# Shaping a nanobody against UPF0213 protein HQ_3675A

A phenylalanine on a β-strand marks this binding site on the target, UPF0213 protein HQ_3675A from Haloquadratum walsbyi. All structures and changes in binding described here are predictions, not measurements.

Target sequence: MNDYHYVYIVECSDESLYTGYTTDVERRVREHNAGEGAKYTRGRTPVQLVHFECFDTRSAALSREHEIKSYTREKKQQLAEEGTDINQP

Starting nanobody: QVQLVESGGGMVQPGGSLRLSCAASGFTISSAYMSWVRRAPGKGPEWVSTILGKRGLTSYADSVKGRFTISRDNAKNTLYLQMNSLKPEDTALYYCTAELYGSGSGGPPSSKYWGQGTQVTVSS

Predicted structure:
């Protein structure tokens, strides 16, 4: 079975948005919150997962990660809201 | 012992709807990546949708976005896929999958589980 590849967005404690790539989103979020994640998220913990996308290949995921990293904060926030129905219970 | 049992497949006409169910046991579905994956005749597996986290964040393949809805009932430990506006290209064997969380950075999830699949056939 092929591994799944994820692109994700976390919201940091200062409400900034960080985009990353991983094969295990929940593990990566725990790493960020343990201070073992990216330099950007150190000092901005706790972080919370607000968006993710799944891909069959690493190259597709990395291409999407690169695209999302170029987005404005508003566009990232819109993406997170469209991928998560914020009106659901 | 981890078990995933899909149901709800069948034959429908184009434009029809079906709701798939996946009863899970041996783990708590809100603590895993719960996904639907499909395999059409002559093709490899295609990811359809995933729900994860306590908040129930969802994501969909572009080919099903706006037509399919993944959901779960944590009290019943059951995953669902509501499929609307079905097309012939949605014909496939649909699998429920679970990926339990791994540890460490950069590695694969510690465990992956697959159900037996439920057949969906969309034909006129």
């Amino acid at each position: 079975m092929n591994d799944y590849h994820y692109v994700y967005i976390v919201e940091c404690s200062d409400e900034s948005l960080y985009t990353g790539y991983t094969t295990d989103v929940e593990r990566r979020v725990r790493e960020h919150n343990a201070g073992e994640g990216a330099k950007y998220t150190r000092g901005r913990t706790p972080v919370q997962l607000v968006h993710f996308e799944c891909f069959d290949t690493r190259s597709a995921a990395l291409s999407r990660e690169h695209e999302i990293k170029s987005y404005t904060r508003e566009k990232k926030q819109q993406l997170a809201e469209e991928g998560t129905d914020i009106n659901q219970p | 012992q981890v078990q995933l049992v899909e149901s709800g497949g069948g034959m429908v006409q184009p434009g029809g709807s079906l709701r798939l169910s996946c009863a899970a046991s041996g783990f708590t579905i809100s603590s895993a990546y719960m996904s639907w994956v499909r395999r059409a005749p002559g093709k490899g597996p295609e990811w359809v949708s995933t729900i994860l986290g306590k908040r129930g964040l969802t994501s969909y393949a572009d080919s099903v976005k706006g037509r399919f809805t993944i959901s779960r009932d944590n009290a019943k430990n059951t995953l669902y896929l509501q499929m609307n506006s079905l097309k012939p290209e949605d014909t496939a064997l649909y699998y429920c999958t679970a990926e339990l969380y791994g540890s460490g950075s950069g590695g694969p999830p510690s465990s992956k589980y697959w159900g037996q699949g439920t057949q969906v056939t969309v034909s006129s």

Numbering runs sequentially along each chain, without an antibody scheme. Each step alters the parent, the best binder design so far.

## 1. What does p.Tyr101His/p.Gly104Gln do?

Result: The pair is predicted to boost binding and is carried forward. In CDR3, Tyr101 only grazes the target, whereas His101 packs against and hydrogen-bonds to target Asp24. Gln104 brushes target Arg30, where glycine has no stable partner. The pose shifts, and binder Lys112 loses its bond to the target's Asn2 backbone. Neither substitution can be credited alone.

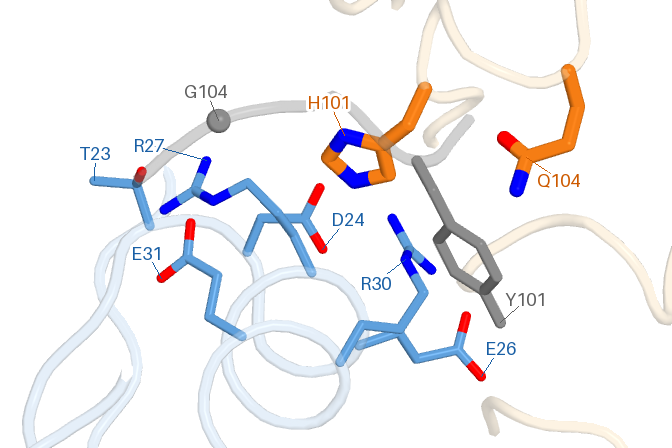
The p.Tyr101His/p.Gly104Gln substitutions, with old side chains gray, new ones orange, and target residues including Asp24 and Arg30 blue. Dashes in these pictures mark polar contacts in a single prediction; the text counts only contacts that most of the models share.

## 2. How does p.Lys112Val fare?

Result: Valine is predicted to boost binding and joins the parent. This CDR3 position gives up a hydrogen bond to target Tyr4 but still packs against it, while binder Tyr33 gains packing on target Asp24. A compact nonpolar side chain may suit the aromatic ring better than a flexible, charged one.

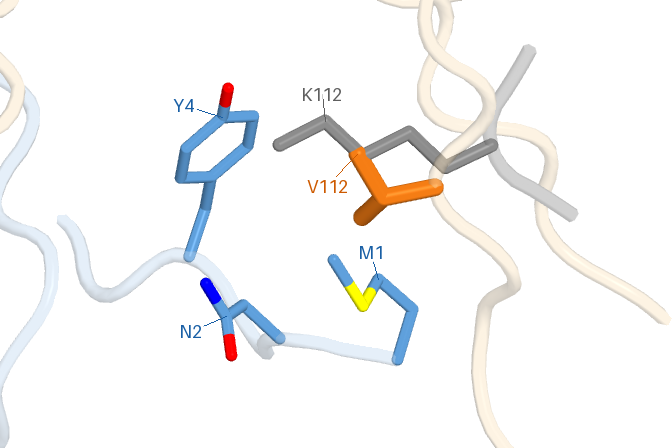
The p.Lys112Val substitution beside target Met1, Asn2 and Tyr4.

## 3. What follows from p.Tyr33Met?

Result: It is predicted to diminish binding greatly, so the parent stays. In CDR1, Tyr33 packs against target Tyr6, Asp24 and Glu26, and hydrogen-bonds to Asp24 and the Glu26 backbone. The methionine variant cannot be placed reliably, plausibly because both ring and hydroxyl are gone.

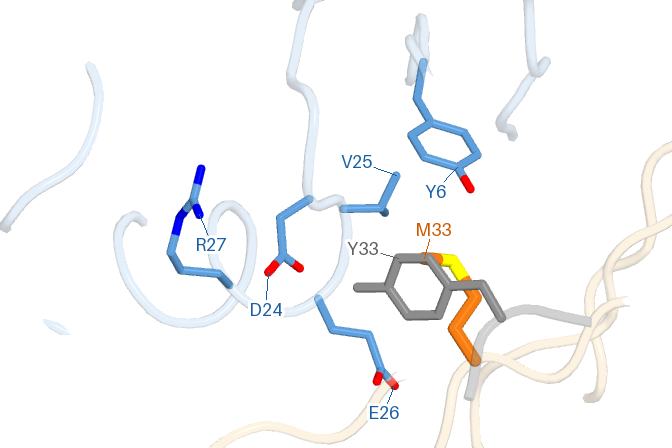
The p.Tyr33Met substitution with target Tyr6, Asp24 and Glu26.

## 4. What is the effect of p.Glu99Thr?

Result: Predicted binding diminishes sharply, and glutamate stays. Glu99 in CDR3 rests against target Tyr4 and hydrogen-bonds to target Tyr6. With threonine, no dependable pose emerges; the shorter, neutral side chain probably cannot reach the Tyr6 hydroxyl.

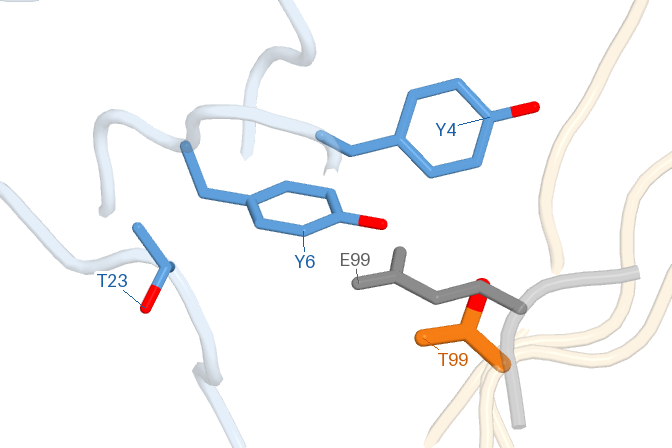
The p.Glu99Thr substitution near target Tyr4, Tyr6 and Thr23.

## 5. What happens with p.Tyr33Leu?

Result: Leucine is predicted to diminish binding greatly and is dropped. The binder's placement becomes uncertain. Leucine offers hydrophobic bulk, but cannot reproduce tyrosine's hydrogen bonds to target Asp24 and Glu26.

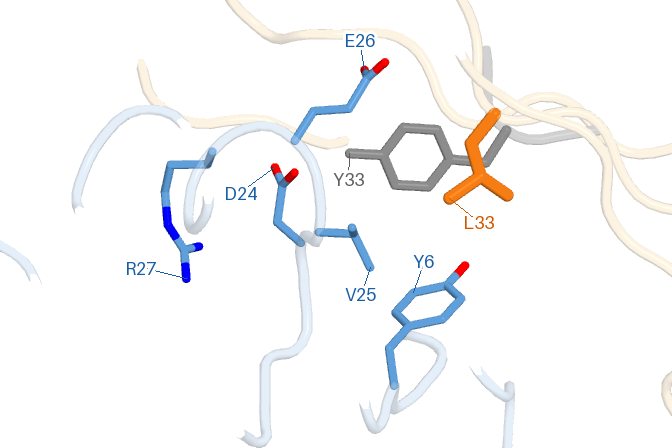
The p.Tyr33Leu substitution beside target Tyr6, Asp24 and Glu26.

## 6. How does p.Thr50His affect binding?

Result: Binding is predicted to diminish steeply, so threonine remains. Thr50 in CDR2 lies against target Phe52. Histidine gives no trustworthy pose, suggesting too little room there for an imidazole ring.

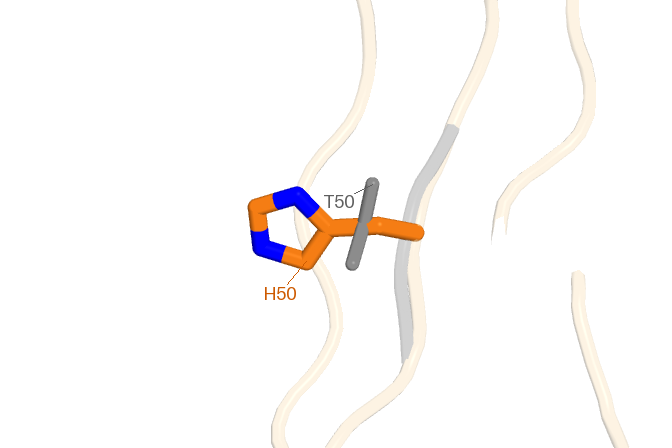
The p.Thr50His substitution, with the old binder overlaid on the new pose and no target residue close enough to draw.

## 7. What does p.Gln104Asp do?

Result: Predicted binding is essentially unchanged, and the parent stands. Gln104 has no lasting contact, while aspartate forms a salt bridge with target Arg30. Binder Lys54 gains contacts with target Glu26 but also nears the like-charged Arg30, and binder Tyr33 loses packing on target Asp24. These effects may cancel.

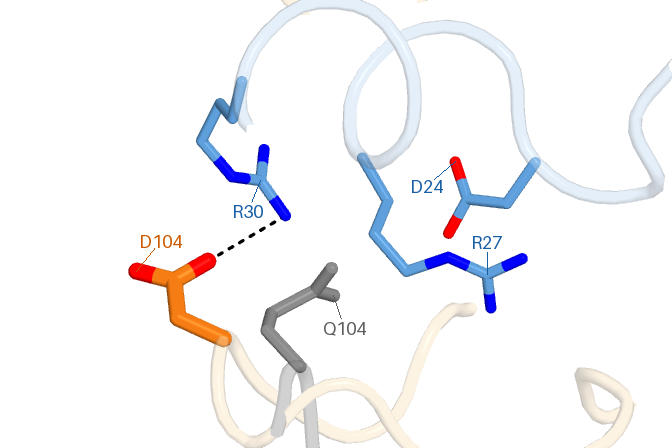
The p.Gln104Asp substitution with target Asp24, Arg27 and Arg30.

## 8. What comes of p.Arg55Leu?

Result: This substitution is predicted to boost binding and is kept. In CDR2, Arg55 leans on target Gln48 and hydrogen-bonds to the target's Leu49 backbone. Leucine instead packs against target Glu26 and Leu49, and its backbone bonds to Glu26. The backbones of binder Lys54 and Thr58 gain bonds to target Glu26 and Asp85, respectively. A modest hydrophobic side chain may help the whole loop settle.

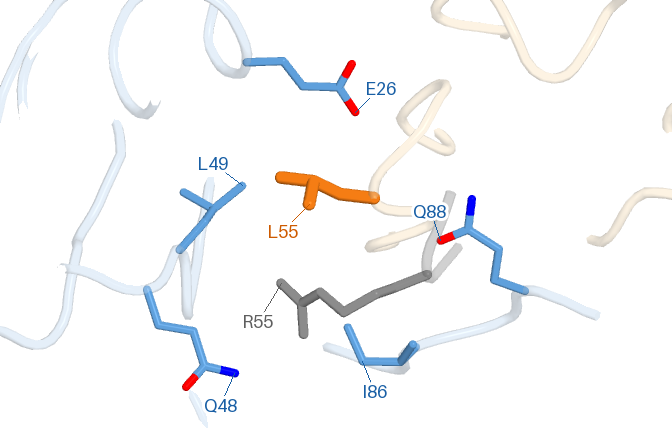
The p.Arg55Leu substitution among target Glu26, Gln48 and Leu49.

## 9. How does p.Tyr33Lys fare?

Result: Lysine is predicted to diminish binding severely and is discarded. Tyrosine's contacts with target Tyr6, Asp24 and Glu26 give way to an uncertain pose. Even beside two acidic residues, positive charge appears unable to replace the ring and hydroxyl.

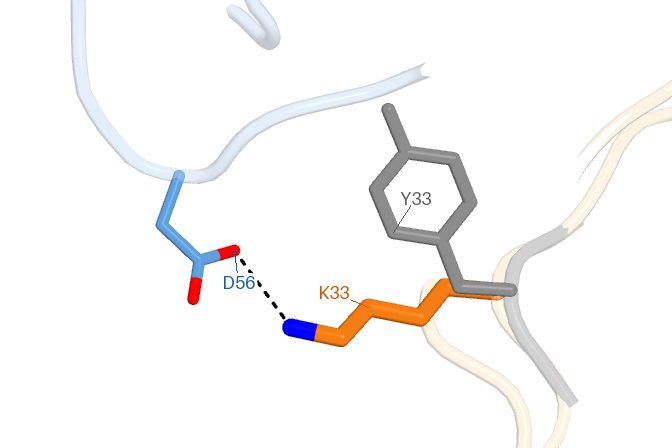
The p.Tyr33Lys substitution and target Asp56, with the old binder overlaid on the new pose.

## 10. What follows from p.Gly53Trp/p.Gly56Gln?

Result: Together they are predicted to diminish binding, so both CDR2 glycines stay. Trp53 packs against and hydrogen-bonds to target Glu26, which Gly53 only skims. However, Gln56 loses glycine's backbone bond to target Asn87, and binder Tyr33 and Leu52 lose packing on target Asp24 and Val25, respectively. The loop may need glycine's flexibility, though neither substitution is tested alone.

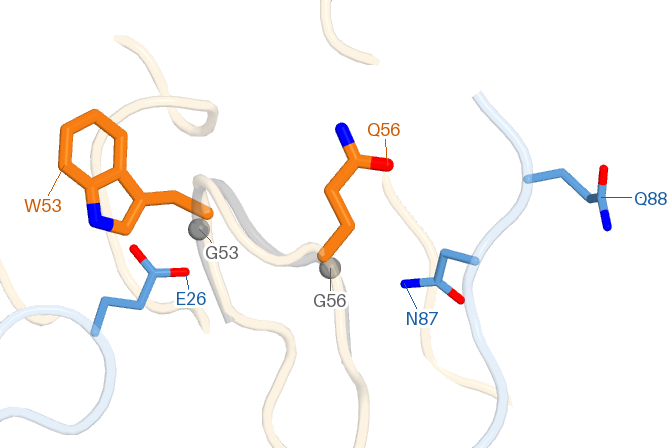
The p.Gly53Trp/p.Gly56Gln substitutions near target Glu26, Asn87 and Gln88.

## 11. What does p.Tyr33Leu do in the current parent?

Result: Again, predicted binding diminishes greatly, and tyrosine stays. No reliable pose is found, so binder Leu55 apparently cannot compensate for losing tyrosine's hold on target Tyr6, Asp24 and Glu26.

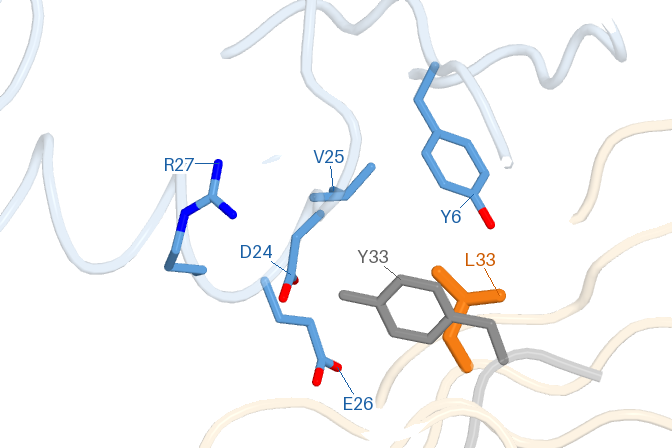
The p.Tyr33Leu substitution with target Tyr6, Asp24 and Glu26.

## 12. What is the effect of p.Leu57Tyr?

Result: Tyrosine is predicted to diminish binding and is not kept. Leu57 in CDR2 nestles among target Leu49, Phe52, Thr84, Asp85 and Ile86. Tyrosine adds hydrogen bonds to target Gln48 and the Leu49 backbone but stops packing against Phe52 and Asp85. Binder Leu55 also loses its packing on Leu49, and binder Thr58 its backbone pairing with Asp85. Fit seems to outweigh extra hydrogen bonds here.

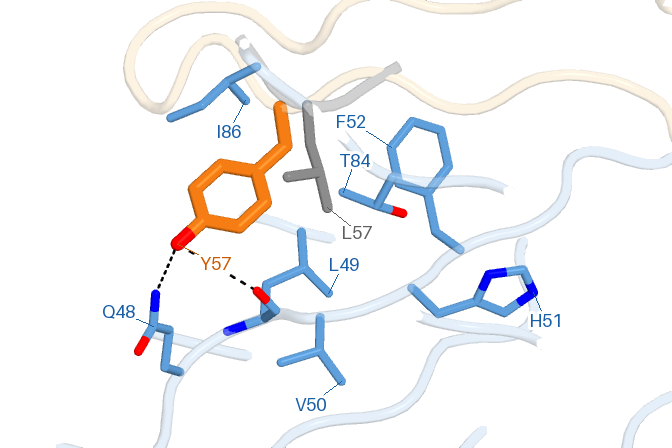
The p.Leu57Tyr substitution among target Gln48, Leu49, Phe52 and Ile86.

## 13. What happens with p.Tyr33Leu/p.Lys54Ser?

Result: The pair is predicted to diminish binding sharply, leaving the parent in place. Lys54 bonds through its backbone to target Glu26 and sits near target Arg30. Serine removes that like charge, yet the variant has no dependable pose. Leu33, damaging alone, probably suffices to explain this.

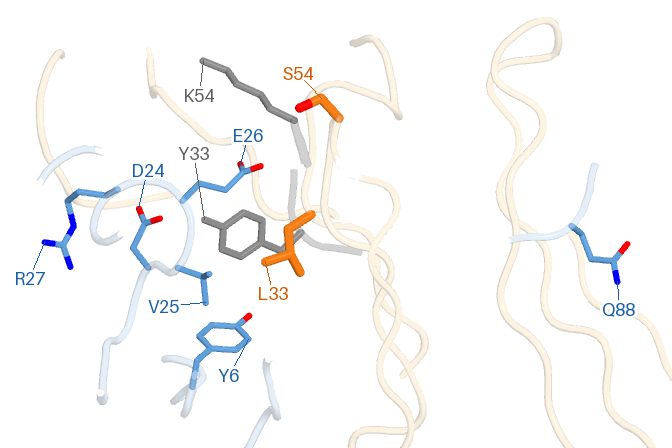
The p.Tyr33Leu/p.Lys54Ser substitutions with target Tyr6, Asp24, Glu26 and Gln88.

## 14. How does p.Lys54Tyr/p.Leu55Trp affect binding?

Result: Binding is predicted to diminish, and neither is retained. Tyr54 keeps the backbone bond to target Glu26 without lysine's charge. Trp55 rests on target Ile86, giving up leucine's contacts with Glu26 and Leu49. Despite new contacts elsewhere, binder Thr58 loses its backbone pairing with target Asp85. The added bulk may displace the loop, but the two effects cannot be separated.

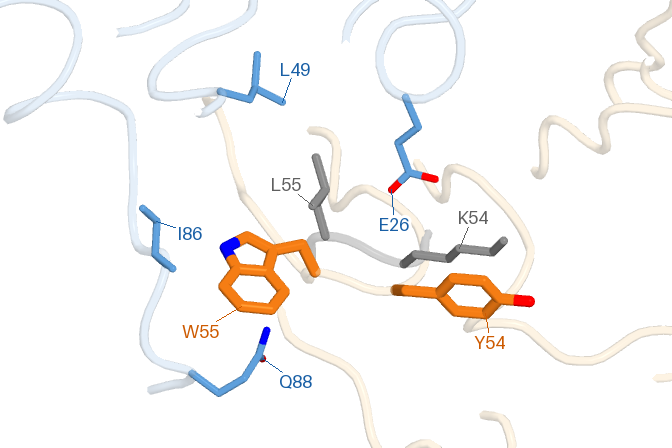
The p.Lys54Tyr/p.Leu55Trp substitutions beside target Glu26, Leu49 and Ile86.

## 15. What comes of p.Thr58Arg?

Result: Predicted binding holds about level, so threonine stays. Both residues pair backbone to backbone with target Asp85. Arginine trades threonine's side-chain hydrogen bond for packing and a salt bridge with Asp85, while binder Tyr33 loses packing on target Asp24. The shared backbone bond may matter most.

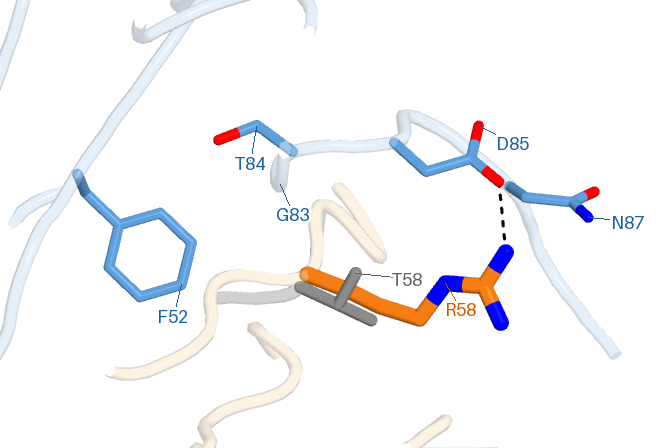
The p.Thr58Arg substitution near target Gly83, Thr84 and Asp85.

## The final design and what this target wants

The best design carries p.Arg55Leu/p.Tyr101His/p.Gly104Gln/p.Lys112Val. Together these are predicted to boost binding greatly over the start, with a confidently modelled interface.

Final sequence: QVQLVESGGGMVQPGGSLRLSCAASGFTISSAYMSWVRRAPGKGPEWVSTILGKLGLTSYADSVKGRFTISRDNAKNTLYLQMNSLKPEDTALYYCTAELHGSQSGGPPSSVYWGQGTQVTVSS

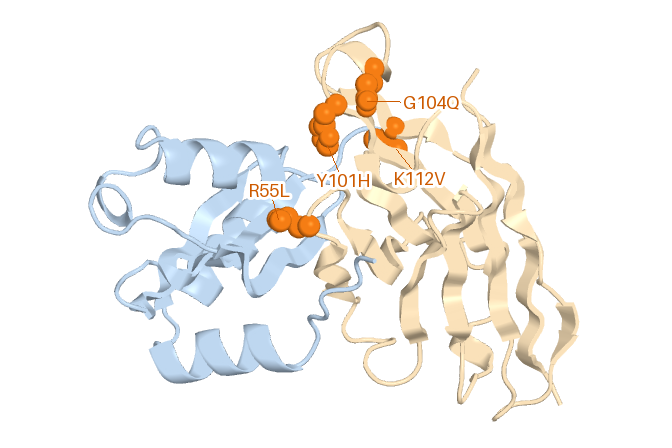
The final complex, with the target pale blue, the binder pale orange, and side chains that differ from the start as orange spheres.

The predictions favor two polar anchors on the binder: Tyr33 against target Tyr6, Asp24 and Glu26, and Glu99 reaching target Tyr6. They also favor compact or aliphatic side chains: Thr50 and Leu57 on target Phe52, Leu55 on target Leu49, and Val112 on target Tyr4. Binder His101, beside target Asp24, is supported only as part of a pair of substitutions.

The predictions argue against replacing either anchor or crowding CDR2 with larger rings. Added salt bridges at binder positions 58 and 104 bring no clear predicted gain.